# Reshaping a Nanobody Interface on a Dynein Light Chain

The target is a dynein light chain from the alga *Guillardia theta*, possibly a single domain of it. The binder is a nanobody of 119 residues. No binding has been measured here: every structure and every effect below is a computed prediction.

Target sequence: MNYPLVRVRGEQRACYGSDLSAYKHTDMKEEMRAEAVEVIVSSVEKFQNKYDLAAKVVKETMDKKFAPNWHCIIGQGFGFEVMCERNSLLYMFLNGNLAILLFKF

Starting binder sequence: QVQLVESGGGLVQAGGSLRLSCGASGTGGKIQLMGWYRQASGKQRELVASIGSSGSTDYADSVKGRFTISRDNAKNTVYLQMNSLKPEDTAVYYCKASESLDLVVNSYWGQGTQVTVSS

Here is the predicted structure of the unmutated complex.
Amino acid sequence: MNYPLVRVRGEQRACYGSDLSAYKHTDMKEEMRAEAVEVIVSSVEKFQNKYDLAAKVVKETMDKKFAPNWHCIIGQGFGFEVMCERNSLLYMFLNGNLAILLFKF
Amino acid sequence: QVQLVESGGGLVQAGGSLRLSCGASGTGGKIQLMGWYRQASGKQRELVASIGSSGSTDYADSVKGRFTISRDNAKNTVYLQMNSLKPEDTAVYYCKASESLDLVVNSYWGQGTQVTVSS
Repeated sequence: MNYPLVRVRGEQRACYGSDLSAYKHTDMKEEMRAEAVEVIVSSVEKFQNKYDLAAKVVKETMDKKFAPNWHCIIGQGFGFEVMCERNSLLYMFLNGNLAILLFKF
Repeated sequence: QVQLVESGGGLVQAGGSLRLSCGASGTGGKIQLMGWYRQASGKQRELVASIGSSGSTDYADSVKGRFTISRDNAKNTVYLQMNSLKPEDTAVYYCKASESLDLVVNSYWGQGTQVTVSS
């Protein structure tokens, strides 16, 4: 069964003093969302400022739990536009300015 | 706002045991991750053990086999059973909790509890 692909766009706008929570969103179903958030929080905590290692572990864990192909981006001050499987995108914030984008494609 | 209260620290002889407890109150969202960190004098704070709401655990290599983390989700309380304590385990132990509310996760820290292991 093929999942439809969707286009998703977003950005982190730091220069206006905007509430960063206004840019967070997900189309994941609740069970997947809860698992993804826990994986992200645990991985970022474990690897601290080594965001490439945290992102690698997040991607690998999601590939194992929910089948390939996941992609994870962690950082501050980025915009994005991606195509992804429906119900697979999560864009969240950790401790203020740290943004995490996770999706399947 | 989440507040964390630690207990169970103290002075103990090498080879002994202690059990640390930390309760979270004032929660508005889900506590995703709870854990224990420690900071020895003159050193950087390090992760000792963490436990997710699903029960998944992670341990520092230096404590594997000696320390056990556990969690009571109904009470938002985390425990650290510390066995076979060594002088190297001497540190201030800090409880940490990560709360998720609507895709925003924030971390909160306890005040710390001293653990001193004498030879």

## The site

The nanobody's modelled footprint covers a target helix, a neighboring strand and nearby loops. The helix shows acids (Glu35, Glu38, Glu45), bases (Arg33, Lys46) and greasy Val37 and Val41. The strand runs from Leu90 to Leu94, and the loops include Lys24, His25, Thr26 and Asn95.

In the starting binder, CDR1 and CDR2 face the helix. CDR3 lies along the strand, where Leu103 and Val105 form backbone hydrogen bonds with target Phe93, and Val105 also with target Asn95. Asp58, Lys96 and Asp102 form salt bridges with target Lys46, Glu45 and Lys24.

Each mutant is compared with the reference, meaning the best design so far. The starting binder is the first reference.

## D58N/S98T

This mutant has one change in CDR2 and one in CDR3. Asp58 contacts target Lys46 and forms a salt bridge with it, while Ser98 only grazes target Val41.

Computationally, the binder carrying D58N/S98T binds unfavorably compared with the reference, which stays in place. Asn58 holds no steady target contact. Thr98 gains packing on target Val41 and a hydrogen bond to target Glu45. A likely reason for the loss is that asparagine has no charge to offer the lysine, though the paired changes cannot be separated.

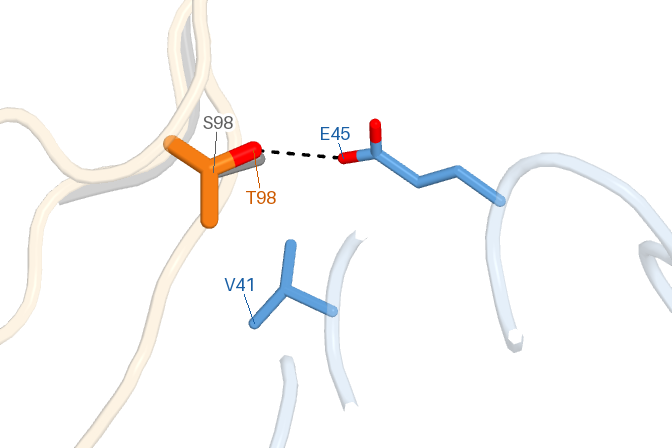
S98T beside target Val41 and Glu45, with the old side chain gray, the new one orange and the target's residues blue. Only one of the repeated predictions is pictured each time, with dashes for its possible hydrogen bonds; some don't hold up in repeat predictions, and the text doesn't count them.

## G52M/L103V

Gly52, in CDR2, makes only marginal contact with target Glu38. Leu103, in CDR3, nestles among target Lys24, His25, Thr26, Arg33 and Leu90, and its backbone bonds with target Phe93.

Mutant: G52M/L103V; predicted classification: affinity-neutral. The reference is kept. Met52 reaches target Glu38, Val41 and Ser42, and Val103 keeps the backbone pairing but loses touch with target Lys24 and Arg33. Ser53 also loses its hydrogen bonds to target Glu38. New and lost contacts may offset each other.

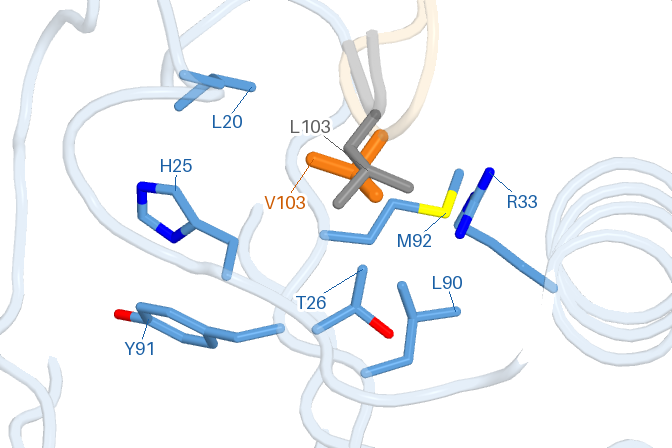
L103V beside target Leu20, His25, Thr26, Arg33, Leu90, Tyr91 and Met92.

## V105S

Val105, in CDR3, rests against target Val41, Met92 and Leu94, while its backbone bonds with target Phe93 and Asn95.

In terms of binding the target, V105S presumably makes the binder on par with the reference, which does not change. Ser105 keeps the backbone bonds and touches target Leu94, but loses target Val41 and Met92. Ser107 gains a hydrogen bond to target Glu45. The preserved backbone pairing may cushion the loss of greasy contact.

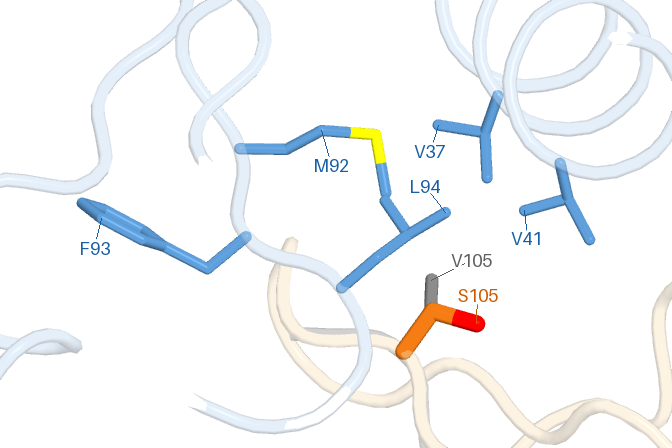
V105S beside target Val37, Val41, Met92, Phe93 and Leu94.

## Q32W

Gln32, in CDR1, leans on target Val37 in the helix.

Here Q32W is predicted to lower binding by a wide margin, so the reference stands. The model gives no trustworthy placement for this mutant, and so no new contacts to read. Tryptophan is much larger than glutamine, and its bulk may not fit here.

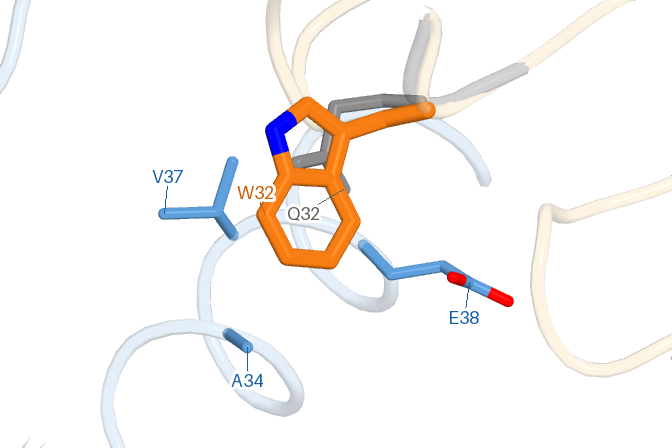
Q32W laid onto the earlier design's pose, beside target Ala34, Val37 and Glu38.

## S53P

Ser53, in CDR2, makes hydrogen bonds to target Glu38 through both its backbone and its side chain.

Computationally, the binder carrying S53P binds far less favorably than the reference, which is retained. Again the predicted complex is too uncertain to interpret. Proline stiffens the backbone and has no side-chain hydroxyl, so it probably disturbs the bonding to target Glu38.

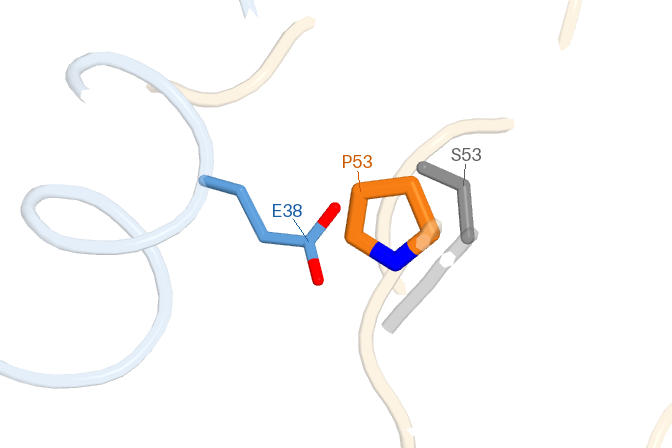
S53P laid onto the earlier design's pose, beside target Glu38.

## V104H

Val104, in CDR3, sits between Leu103 and Val105, and its only listed contact is with target Lys24.

Mutant: V104H; predicted classification: strongly affinity-reducing. The reference remains. No reliable pose emerges for His104. Histidine is larger and more polar than valine, but the single contact of Val104 does not explain so large a drop.

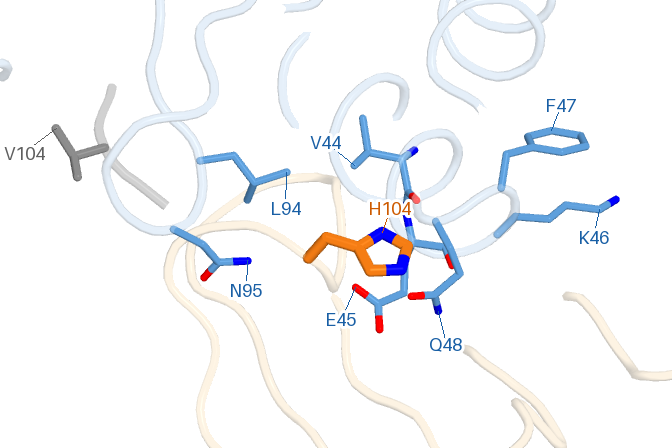
V104H laid onto the earlier design's pose, beside target Val44, Glu45, Lys46, Phe47, Gln48, Leu94 and Asn95.

## S100R

Ser100, in CDR3, comes only just within reach of target Val37.

In terms of binding the target, S100R presumably makes the binder inferior to the reference, which carries on unchanged. Arg100 forms a salt bridge with target Glu30 and packs against target Val37, and Leu33 gains contact with target Ser42. Against that, Asp102 loses its packing on target Lys24. The positive charge may also be unwelcome near target Arg33.

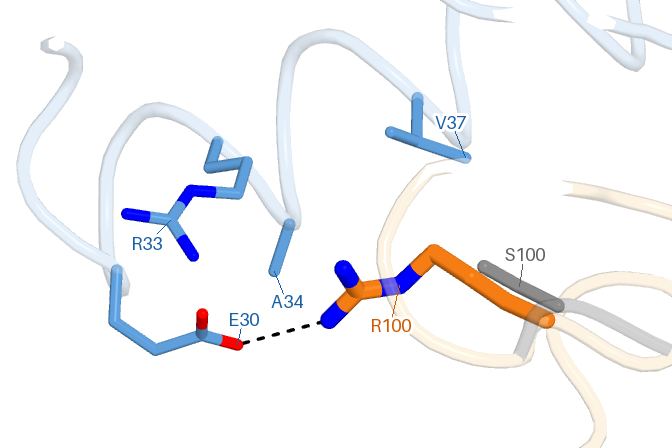
S100R beside target Glu30, Arg33, Ala34 and Val37.

## S56R/S100D

Both old residues are peripheral: Ser56, in CDR2, skims target Glu38, and Ser100, in CDR3, skims target Val37.

Here S56R/S100D is predicted to raise binding, and this mutant becomes the new reference. Arg56 forms salt bridges with target Glu35 and Glu38, and Asp100 forms one with target Arg33. Leu33 also gains contact with target Ser42. Each new charge meets its opposite, a plausible source of the gain, but the share of each change is unknown.

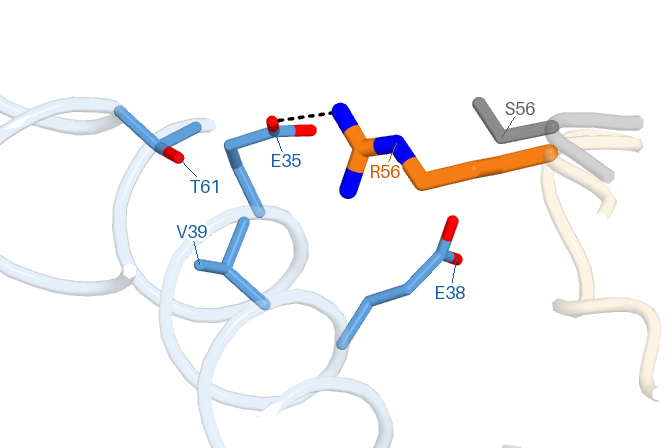
S56R beside target Glu35, Glu38, Val39 and Thr61.

## V104P

In the new reference, Val104 touches target Leu20 instead of Lys24.

Computationally, the binder carrying V104P binds far less favorably than the reference, which is kept. The model cannot place this mutant with any confidence. Proline's rigidity may be poorly tolerated between two residues whose backbones pair with the target strand.

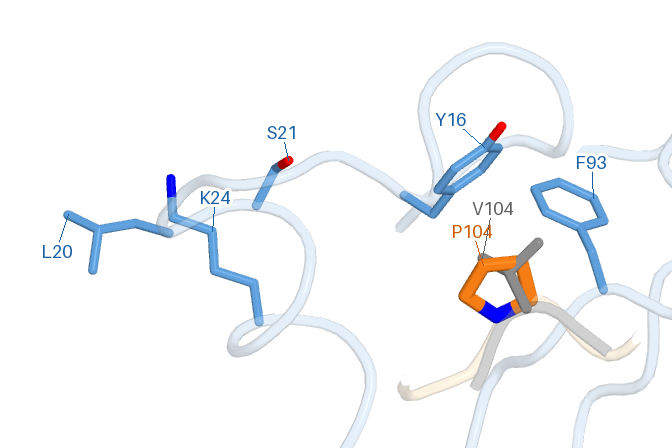
V104P beside target Tyr16, Leu20, Ser21, Lys24 and Phe93.

## L103I

Leu103 now touches target Met92 as well as Lys24, His25, Thr26, Arg33 and Leu90, and still pairs with target Phe93 through its backbone.

Mutant: L103I; predicted classification: strongly affinity-reducing. The reference holds. Ile103 keeps the backbone pairing but packs only on target His25 and Phe93, and Gln32, Leu33 and Tyr37 lose helix contacts. Isoleucine is as greasy as leucine, so the difference probably lies in side-chain shape.

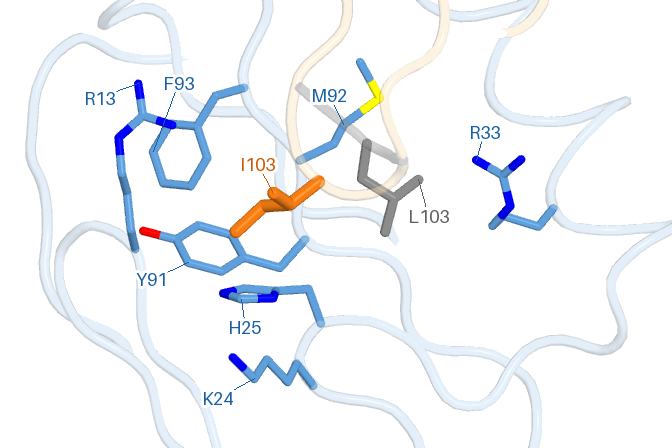
L103I beside target Arg13, Lys24, His25, Arg33, Tyr91, Met92 and Phe93.

## S54G

Ser54, in CDR2, hydrogen-bonds to target Glu38 through both backbone and side chain.

In terms of binding the target, S54G presumably makes the binder inferior to the reference, which is unchanged. Gly54 keeps the backbone bond, but the side-chain bond is gone, and so is that of neighboring Ser53. Glycine has no hydroxyl to offer the glutamate, which probably accounts for some of the loss.

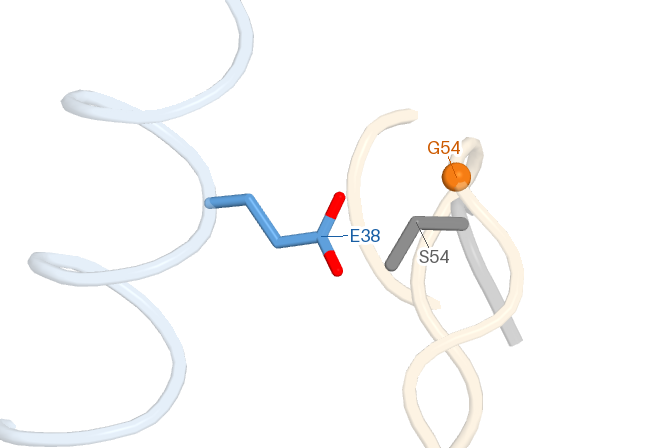
S54G beside target Glu38.

## L103T

Leu103 is changed again, this time to a smaller, more polar residue, from the same broad set of contacts.

Here L103T is predicted to lower binding, and the reference stays. Thr103 keeps the backbone pairing and touches target His25, Thr26 and Met92, but not Lys24, Arg33 or Leu90. Asp102 comes close to target Glu30, a like charge, and Ser53 and Ser54 lose backbone bonds to target Glu38. Threonine probably fills this greasy spot less well.

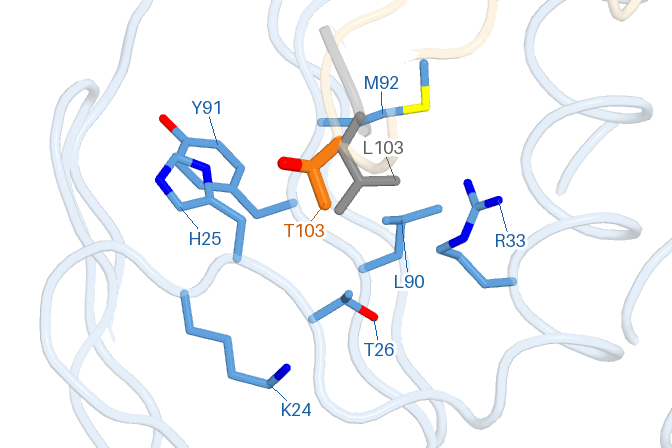
L103T beside target Lys24, His25, Thr26, Arg33, Leu90, Tyr91 and Met92.

## R56Y/D58T

Both changes are in CDR2. Arg56 forms salt bridges with target Glu35 and Glu38, and Asp58 contacts target Lys46 and forms a salt bridge with it.

Computationally, the binder carrying R56Y/D58T binds far less favorably than the reference, which is retained. The binder shifts on the target, Tyr56 rests on target Lys65 and Thr58 finds no steady partner. Neither new residue carries a charge, so the loss of these salt bridges probably contributes.

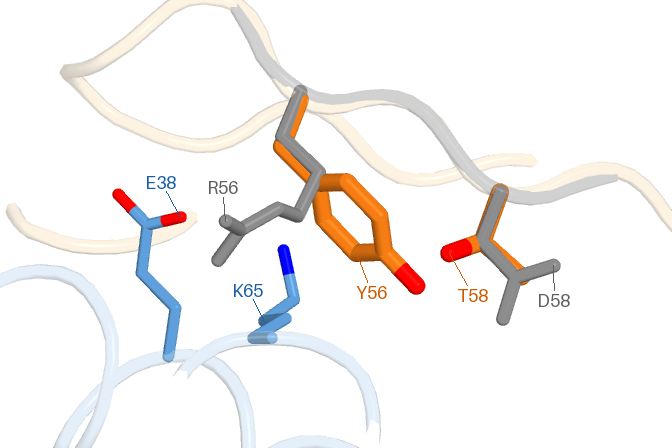
R56Y/D58T, with the old binder laid onto the new pose, beside target Glu38 and Lys65.

## S53F

Ser53 bonds to target Glu38 through backbone and side chain, as in the starting binder.

Mutant: S53F; predicted classification: affinity-enhancing. It becomes the new reference. Phe53 keeps the backbone bond and gives up the side-chain bond, with no new packing to show for it. The contacts therefore do not explain the gain.

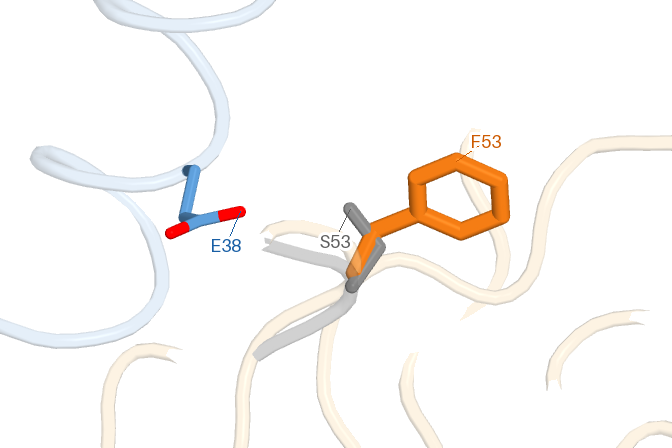
S53F beside target Glu38.

## N106R/S107L

These neighbors sit late in CDR3. Asn106 lightly brushes target Asn95 and Gly96, while Ser107 hydrogen-bonds to target Asn95 through backbone and side chain.

In terms of binding the target, N106R/S107L presumably makes the binder far inferior to the reference, which remains. Leu107 keeps the backbone bond and packs on target Glu45, Leu94 and Asn95, while Arg106 adds little. Tyr37 loses its hydrogen bond to target Glu45, and Leu33 its contact there. Greasy leucine may suit this polar corner poorly, but the two changes are not separated.

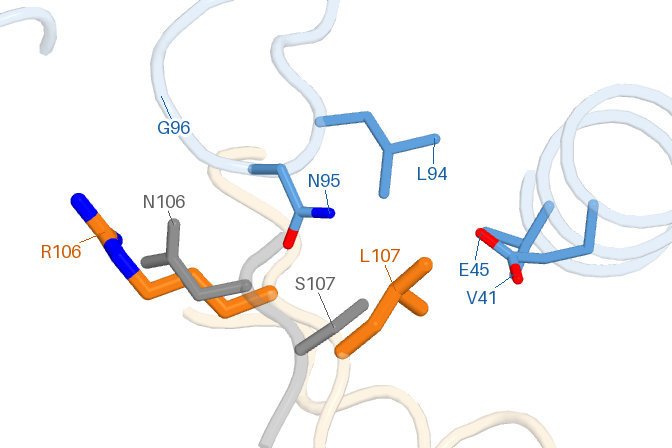
N106R/S107L beside target Val41, Glu45, Leu94, Asn95 and Gly96.

## S54G/L103Y

Ser54 again bonds to target Glu38 through backbone and side chain. Leu103 packs on target Lys24, Thr26, Arg33, Leu90 and Met92 and pairs with target Phe93.

Here S54G/L103Y is predicted to lower binding steeply, and the reference is kept. Gly54 retains only its backbone bond. Tyr103 keeps the strand pairing but packs on target His25 alone, and Asp58 loses its salt bridge with target Lys46. Tyrosine may be too bulky for leucine's place, though Gly54 could share the blame.

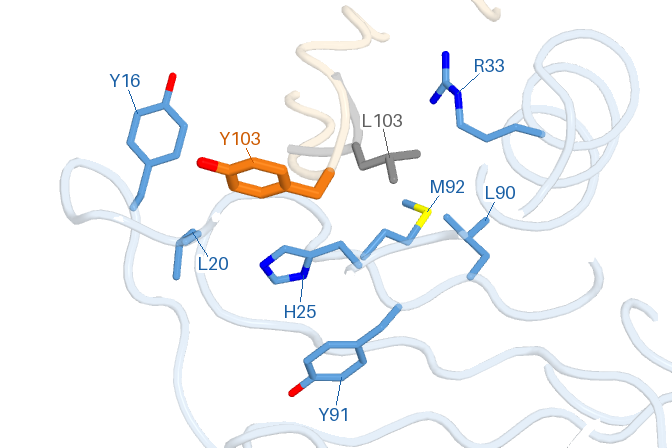
L103Y beside target Tyr16, Leu20, His25, Arg33, Leu90, Tyr91 and Met92.

## Q32V

Gln32 packs on target Val37 and Glu38.

Computationally, the binder carrying Q32V binds favorably compared with the reference and takes its place. Val32 keeps both contacts and adds target Val41, while Asp100 now packs on target Val37. Arg56 also no longer sits close to target Lys65, a like charge. A small greasy side chain plausibly suits the helix's valines better than a polar one.

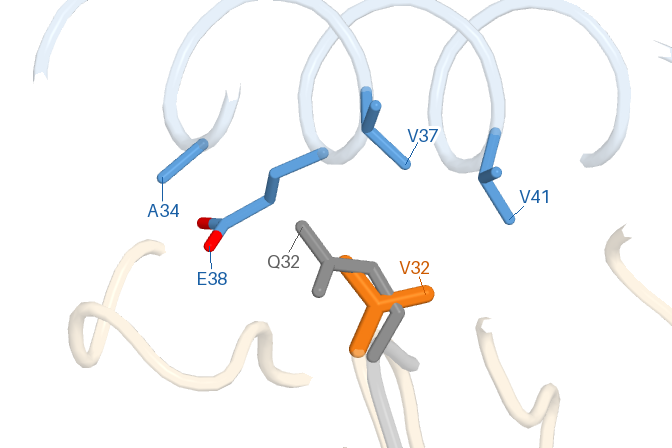
Q32V beside target Ala34, Val37, Glu38 and Val41.

## The final design

The last reference is the overall best. It carries Q32V/S53F/S56R/S100D and is predicted to bind far better than the starting binder, with a confidently modelled interface.

Final binder sequence: QVQLVESGGGLVQAGGSLRLSCGASGTGGKIVLMGWYRQASGKQRELVASIGFSGRTDYADSVKGRFTISRDNAKNTVYLQMNSLKPEDTAVYYCKASEDLDLVVNSYWGQGTQVTVSS

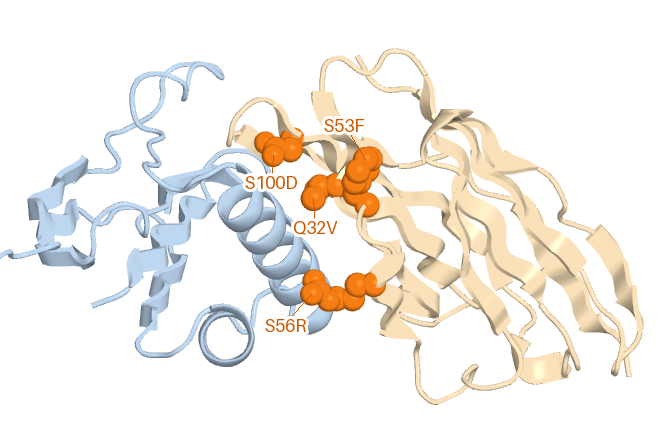
The whole final complex, with the target pale blue, the binder pale orange and the side chains that differ from the start as orange spheres.

## What this target wants from a binder

The predictions favor a CDR3 that pairs with the target strand through its backbone, with leucine at 103. Isoleucine and threonine each cost binding there; valine came out even, but only alongside G52M. Position 105 seems more forgiving, since serine holds steady. Position 104 tolerates neither histidine nor proline, for reasons the contacts leave open.

Against the helix, position 32 favors a small greasy side chain over glutamine or bulky tryptophan. Position 54 favors serine, which bonds to target Glu38. Position 53 favors phenylalanine and rejects proline, although the benefit of phenylalanine is unexplained.

Charge should be matched to its opposite. The predictions favor arginine at 56 facing target Glu35 and Glu38, and aspartate at 100 facing target Arg33, though these arrived together. Arginine at 100 is unfavorable. Aspartate at 58, facing target Lys46, looks worth keeping, and so does serine at 107, beside target Asn95, but both were changed only in company, so that advice is tentative.